# Mutational analysis of a minibinder against an ASCH domain-containing protein

A loop tryptophan was the most distinctive residue at the chosen site on this ASCH domain-containing protein. Nearby lay several tyrosines and a lysine-rich stretch that included the target's N-terminal strand. All structures and binding changes described here were predicted by computation, and none was measured.

Target sequence: MKSIKFRENLSKLILQGEKDTTWRLFDDKDLTEGDVLNFLVWETGEEFATAKIIDVKETTFQNLTEEDWAGHEKFVSDEEMYKRYTEYYKREVTPDTKVKIIKFELV

Starting binder sequence: SVEEEKAIYRARFKAVNRQINRVQARLDAMAKTQGGSPEYKALERRLAVLDKRMLAIENVLDSFNPYAPP

The two are predicted to dock like this:
Amino acid sequence: MKSIKFRENLSKLILQGEKDTTWRLFDDKDLTEGDVLNFLVWETGEEFATAKIIDVKETTFQNLTEEDWAGHEKFVSDEEMYKRYTEYYKREVTPDTKVKIIKFELV
Amino acid sequence: SVEEEKAIYRARFKAVNRQINRVQARLDAMAKTQGGSPEYKALERRLAVLDKRMLAIENVLDSFNPYAPP
């Protein structure tokens, strides 16, 4: 079973039903609609949920729609967003960078 | 290099994922008529070994990122 990790505060949002979307750049795990995943806490490695991927869409940051943002954390600005994603991946992120929009449902 | 190591572990991820999918497909095909057989149980044990390998590979891949993406 494939797994993905979330920081502890985001795991709480997922369990509360407030977060149902994650965005992944440079997807090394080929996350695909229909995949069943273990969700792990980044800080501890503990499993906190099992989820099914119900939708996968590829787009770019400049083409993100309101539906793509639904169930995902907001940033204070686009400039801050690009800075944070550059930090997450240690690779330059721009409006043209491809984004995999992954919607999931807890099982 | 970091990029060479990433490429190695991505290839390992793909290979183990293919093996997991083959074993799971075989278990699904056997569940109705051979569930609980020695052959079925041997495949379940193999799946457990493959899942441990997958988690180890994923931990290496995840370690290339300083933070978990949201």
């Amino acid at each position: 079973m494939k797994s993905i990790k979330f920081r502890e505060n985001l795991s709480k949002l997922i369990l509360q039903g407030e977060k149902d979307t994650t965005w992944r750049l440079f997807d090394d795990k080929d996350l695909t609609e229909g995949d069943v995943l273990n969700f792990l806490v980044w800080e501890t490695g503990e499993e906190f949920a099992t989820a099914k991927i119900i939708d996968v869409k590829e787009t770019t940051f400049q083409n993100l729609t309101e539906e793509d943002w639904a169930g995902h954390e907001k940033f204070v600005s686009d400039e801050e967003m690009y800075k944070r994603y550059t930090e997450y991946y240690k690779r330059e992120v721009t409006p043209d960078t491809k984004v995999k929009i992954i919607k999931f449902e807890l099982v | 290099s970091v990029e060479e190591e990433k490429a190695i572990y991505r290839a390992r991820f793909k290979a183990v994922n293919r093996q997991i999918n083959r074993v799971q497909a075989r278990l699904d095909a056997m569940a109705k008529t051979q569930g609980g057989s020695p052959e079925y149980k041997a495949l379940e044990r193999r799946l457990a070994v493959l899942d441990k390998r997958m988690l180890a590979i994923e931990n290496v891949l995840d370690s290339f990122n300083p933070y978990a993406p949201p």

The 70-residue binder met the target through two helices and a C-terminal tail. The helices faced target residues M1, K2, S3, K5, D28 and K29, while the tail lay against the target's W42, Y85, Y88 and Y89. Each variant was made from the running best, initially the starting design, and compared with it. All mutations were in the binder.

## 1. D62→E

Binder D62, in the second helix, formed salt bridges with target K5 and K29. Lengthening it to glutamate was predicted to be severely damaging. No reliable binding pose emerged, so new contacts could not be assigned. Since the charge was preserved, the extra methylene may have misplaced the carboxylate between the two lysines. The starting design was retained.

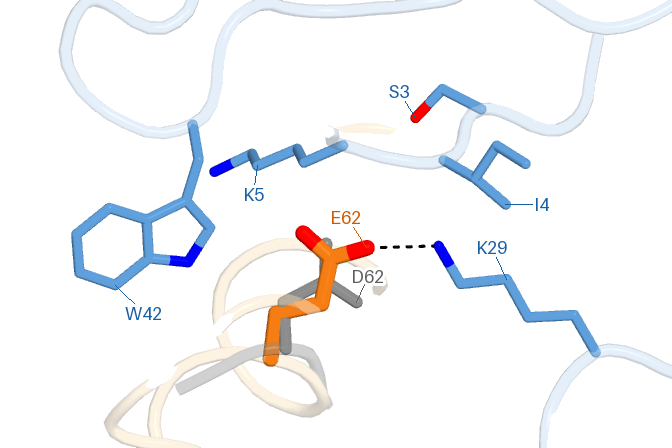
D62→E near target S3, K5, K29 and W42, with the old side chain in gray, the new one in orange and target residues in blue. Each close-up shows one of several predicted models, with close polar atoms joined by dashes; only those that persist from model to model count as bonds in the text.

## 2. E58→A

Binder E58, also in the second helix, lay against target K2, S3 and K29. It hydrogen-bonded to the backbone and side chain of S3 and formed a salt bridge with K29. Predicted affinity was lower with alanine, which only grazed S3 and K29. New contacts elsewhere, including binder L61 with target D28, apparently did not make up for the lost polar interactions, perhaps the salt bridge in particular. The mutation was dropped.

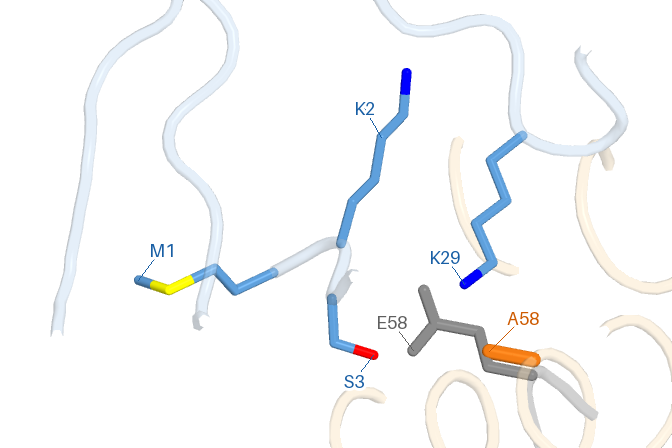
E58→A with target M1, K2, S3 and K29.

## 3. E58→R/D62→N

This variant replaced both acids that paired with target K29, thereby also altering the partners of target S3 and K5. It was predicted to destabilize the complex greatly, and its pose was too uncertain to interpret. Removing two negative charges and adding a positive one beside several lysines was plausibly unfavorable, although this variant could not separate the two mutations. Neither was kept.

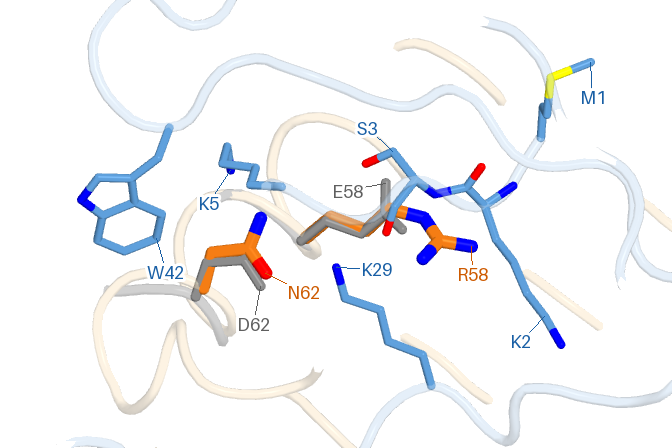
E58→R/D62→N laid onto the earlier design's pose, with target K2, S3, K5 and K29.

## 4. F13→M

Binder F13, in the first helix, rested on target K2 and K29. The methionine variant was a poorer predicted binder and was discarded. M13 still contacted K29 but no longer packed against K2, suggesting that a flat ring spanned the two lysines better than a flexible chain did.

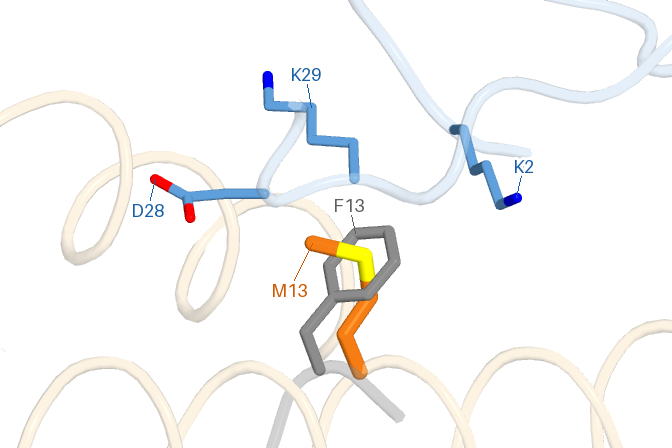
F13→M with target K2, D28 and K29.

## 5. P66→G

Binder P66, near the start of the tail, contacted target K90. Replacing it with glycine was predicted to be advantageous. G66 formed a backbone-to-backbone hydrogen bond with target Y88, while binder N65 gained contact with target Y89 and binder P69 with target Y88. Unlike proline, glycine has an amide hydrogen and a very flexible backbone, which probably let the tail settle against the tyrosines. This variant became the running best.

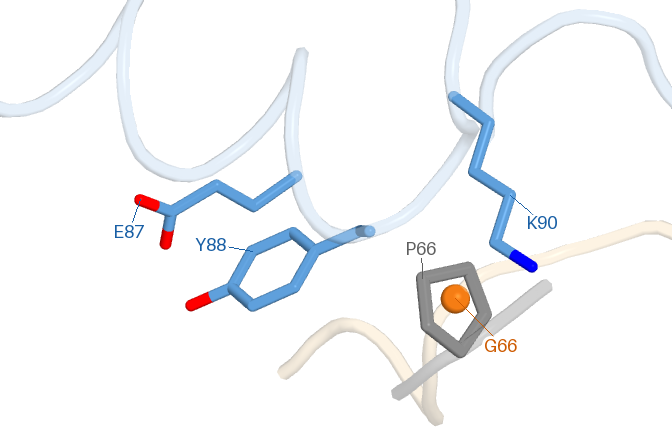
P66→G with target E87, Y88 and K90.

## 6. E58→F

Phenylalanine replaced the glutamate that bonded to target S3 and K29. The change was predicted to be strongly deleterious, leaving no dependable model of the complex. A bulky, nonpolar ring could make none of those bonds and may also have crowded the target's N-terminal strand. E58 was retained.

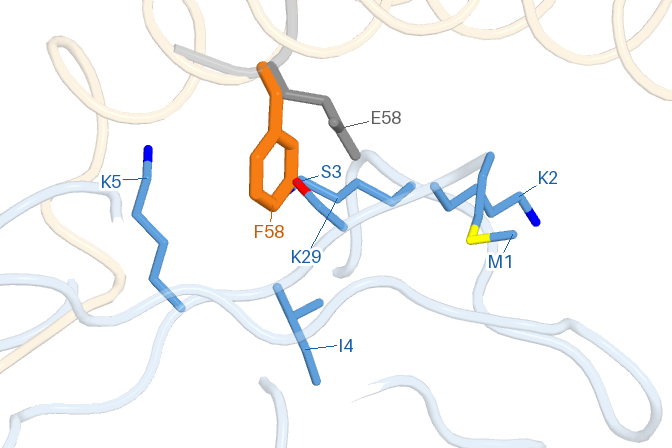
E58→F laid onto the earlier design's pose, with target K2, S3, K5 and K29.

## 7. E58→D

This mutation shortened the same glutamate, still in contact with target K2, S3 and K29, while preserving its charge. Predicted affinity fell. D58 kept both hydrogen bonds to S3 and still touched K29, but lost the salt bridge and the packing against K2. The shorter reach was the likely cause, and the S3 bonds alone seemed insufficient. The running best was unchanged.

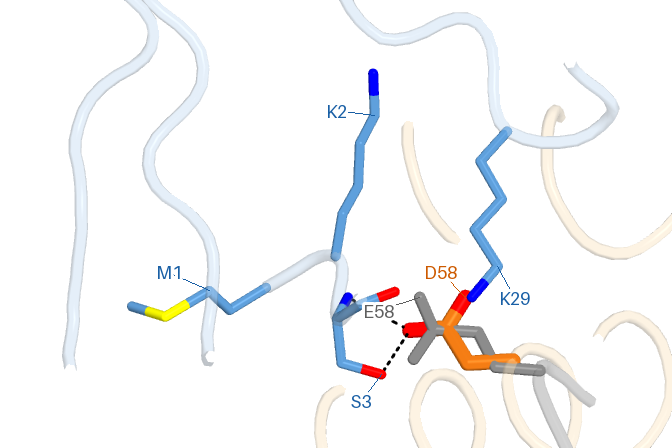
E58→D with target M1, K2, S3 and K29.

## 8. F13→H/A68→P

Binder F13 lay on target K2 and K29. In the tail, binder A68 contacted target K5, F6 and W42, and its backbone hydrogen-bonded to target R7. Together, the mutations were predicted to stabilize the complex.

H13 preserved both lysine contacts, consistent with a preference for a ring there. P68 packed against target K5, R7 and W42 and kept the bond to R7. Elsewhere, binder P69 gained contact with target Y85, and binder E58 lost its salt bridge with target K29. Proline may have stiffened the tail in a useful shape, but neither mutation could be credited individually. Both entered the running best.

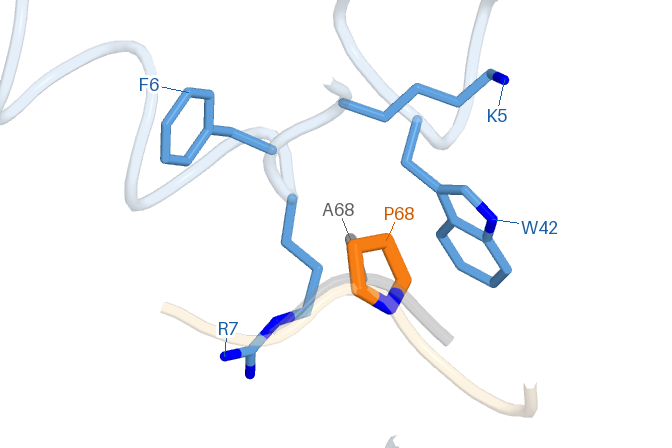
The A68→P mutation with target K5, F6, R7 and W42.

## 9. M54→L

Binder M54, in the second helix, made only marginal contact with target M1. Leucine was predicted to be neutral. It packed against target M1 and K2, but extra contact at this edge of the site apparently added little. The mutation was not carried forward.

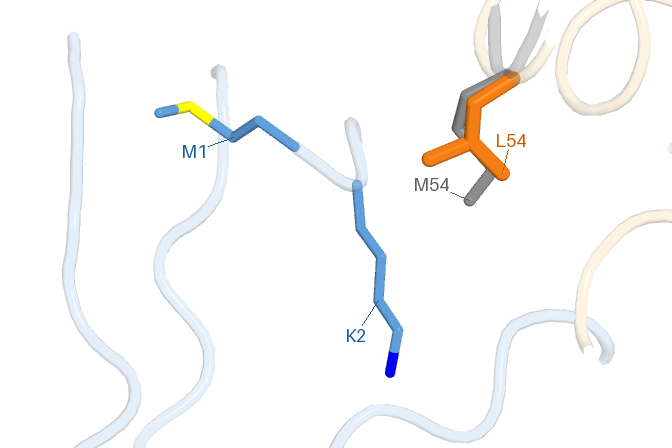
M54→L with target M1 and K2.

## 10. Y67→P

In the running best, the tail residue Y67 touched target R7, W42 and Y88. Proline at this position gave a better predicted binder. P67 contacted only target W42, while binder P70 gained contact with target E73. Because the smaller residue touched less of the target, the benefit may have come from backbone shape: four consecutive prolines would tend to hold the tail extended. Y67→P was added to the running best.

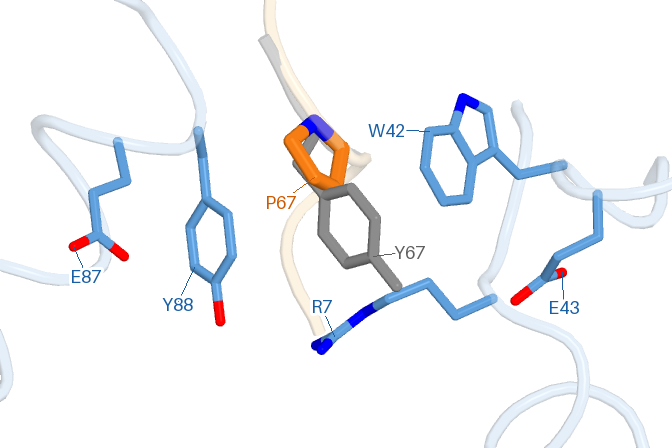
Y67→P with target R7, W42, E43, E87 and Y88.

## 11. P69→Q

Binder P69 nestled among target R24, Y85, Y88 and Y89. Glutamine was predicted to be damaging. Q69 contacted target R84 instead, binder P68 lost contact with target K5 and F6, and binder P70 lost its backbone hydrogen bond to target T22. Binder N65 did gain contact with target Y88. Proline rings pack well against aromatic faces, and losing this one appeared to displace the tail. P69 was kept.

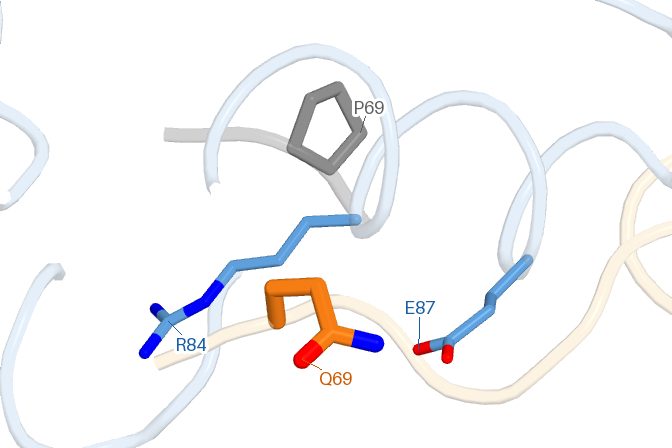
P69→Q with target R84 and E87, the old binder laid onto the new pose.

## 12. E58→G

By this stage, binder E58 still packed against target K2, S3 and K29 and hydrogen-bonded to S3, but lacked its salt bridge. Removing the side chain was predicted to be tolerated, with essentially no change. G58 kept only a faint contact with K29. The contrast with alanine and aspartate may have reflected the changed background, in which there was no salt bridge left to lose, although the contacts could not establish this. The running best kept E58.

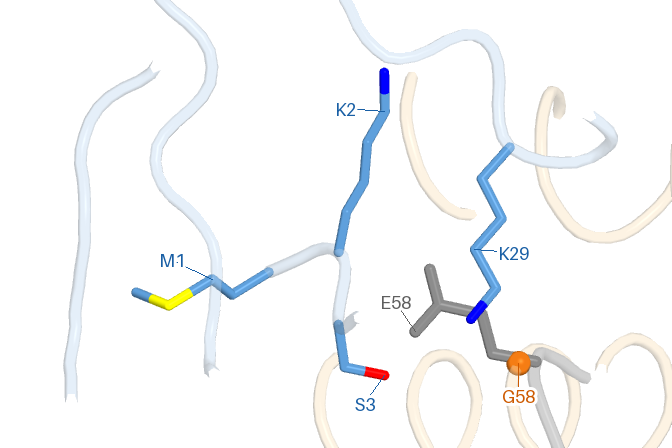
E58→G with target M1, K2, S3 and K29.

## 13. E58→R

Arginine was next placed alone at this position, where glutamate faced target K2, S3 and K29. Predicted affinity was far lower, and no credible pose was obtained. Arginine was thus sufficient for a large loss in this background, even with binder D62 intact. Its bulk and its repulsion from the lysines were likely causes, and the mutation was rejected.

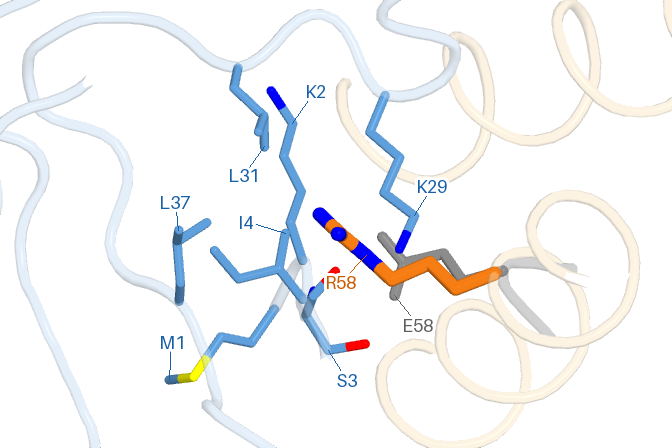
E58→R laid onto the earlier design's pose, with target M1, K2, S3 and K29.

## 14. L61→H

Binder L61, late in the second helix, rested against target D28. Histidine was predicted to be highly deleterious. H61 nevertheless kept that contact and added a hydrogen bond to D28. Binder Y9 also gained contact with D28, while binder N65 lost contact with target Y89. These modest changes did not explain the size of the loss. Leucine was retained.

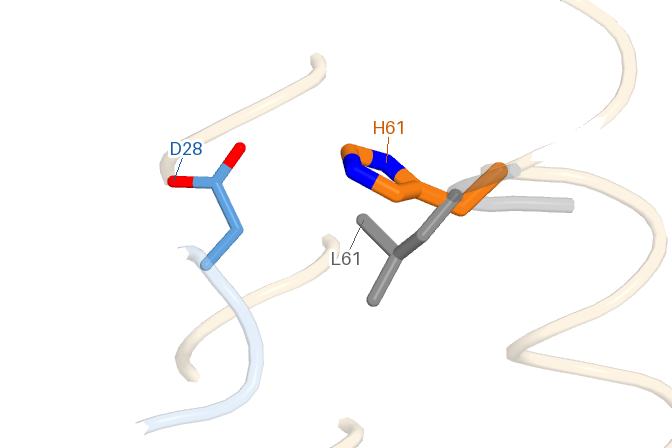
L61→H with target D28.

## 15. G66→Q

Binder G66 was linked to target Y88 by a hydrogen bond between their backbones. Introducing glutamine was predicted to destabilize the complex. Q66 lost that bond, instead touching target W42 and bonding through its backbone to target K90. Binder P67 gained contact with target Y88 and binder P69 a backbone bond to target R24, but binder P70 lost contact with target E73. As with proline, a residue less flexible than glycine seemed to seat the tail less well. G66 stayed.

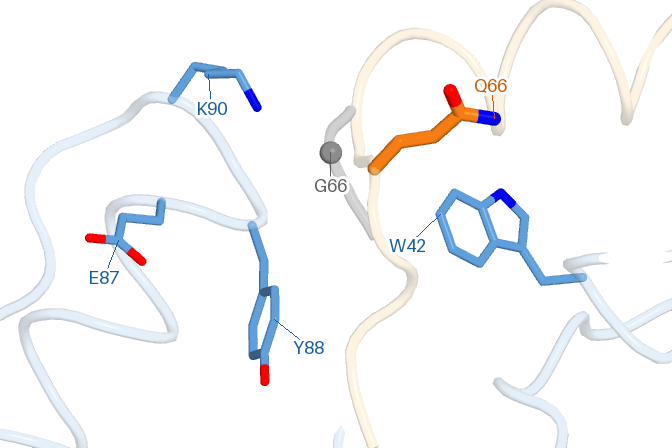
G66→Q with target W42, E87, Y88 and K90.

## 16. N17→D

Binder N17, in the first helix, only brushed target K2. Aspartate left predicted affinity about the same. D17 formed a salt bridge with K2, but such a peripheral pair may have gained little over interactions with water. The mutation was not adopted.

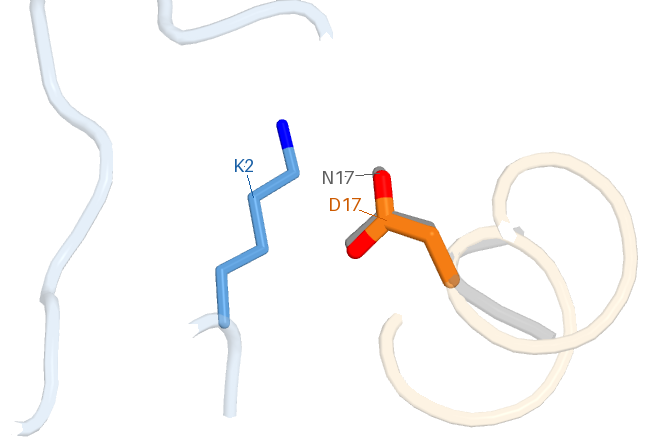
N17→D with target K2.

## Final design and preferences of the target

The best design overall was variant 10, which carried F13→H/P66→G/Y67→P/A68→P. It was a far better predicted binder than the starting design, and its interface was modelled with confidence.

Final binder sequence: SVEEEKAIYRARHKAVNRQINRVQARLDAMAKTQGGSPEYKALERRLAVLDKRMLAIENVLDSFNGPPPP

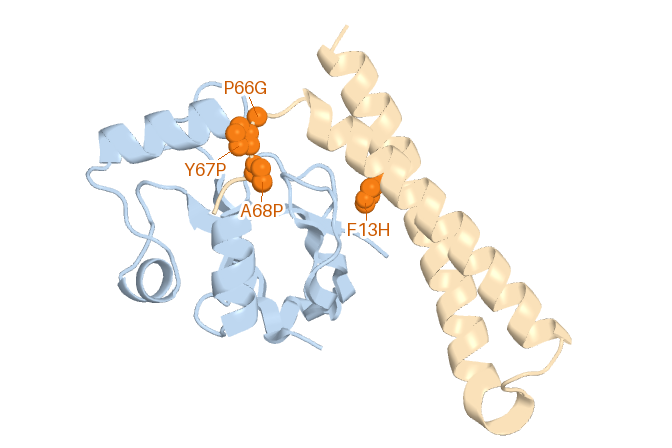
The final complex, with the target in pale blue, the binder in pale orange and side chains that differ from the start as orange spheres.

The predictions favored a tail with one flexible residue followed by a rigid proline run. Glycine at binder position 66 bonded to the backbone of target Y88, prolines at 67 and 68 lay against target W42, and proline at 69 fitted among the target's tyrosines. Binder P70, never varied, hydrogen-bonded through its backbone to target T22, W23 and H72.

On the helices, the predictions favored aspartate at binder position 62, between target K5 and K29, a ring at 13 against target K2 and K29, and leucine at 61 beside target D28. Glutamate suited position 58, although glycine was tolerated in the later background. Added contacts at positions 17 and 54 brought no predicted benefit. The changes most strongly disfavored were a bulky aromatic or positive side chain at 58, a longer acid at 62 and histidine at 61, followed by glutamine at 66 or 69, methionine at 13 and, in the earlier designs, alanine or aspartate at 58.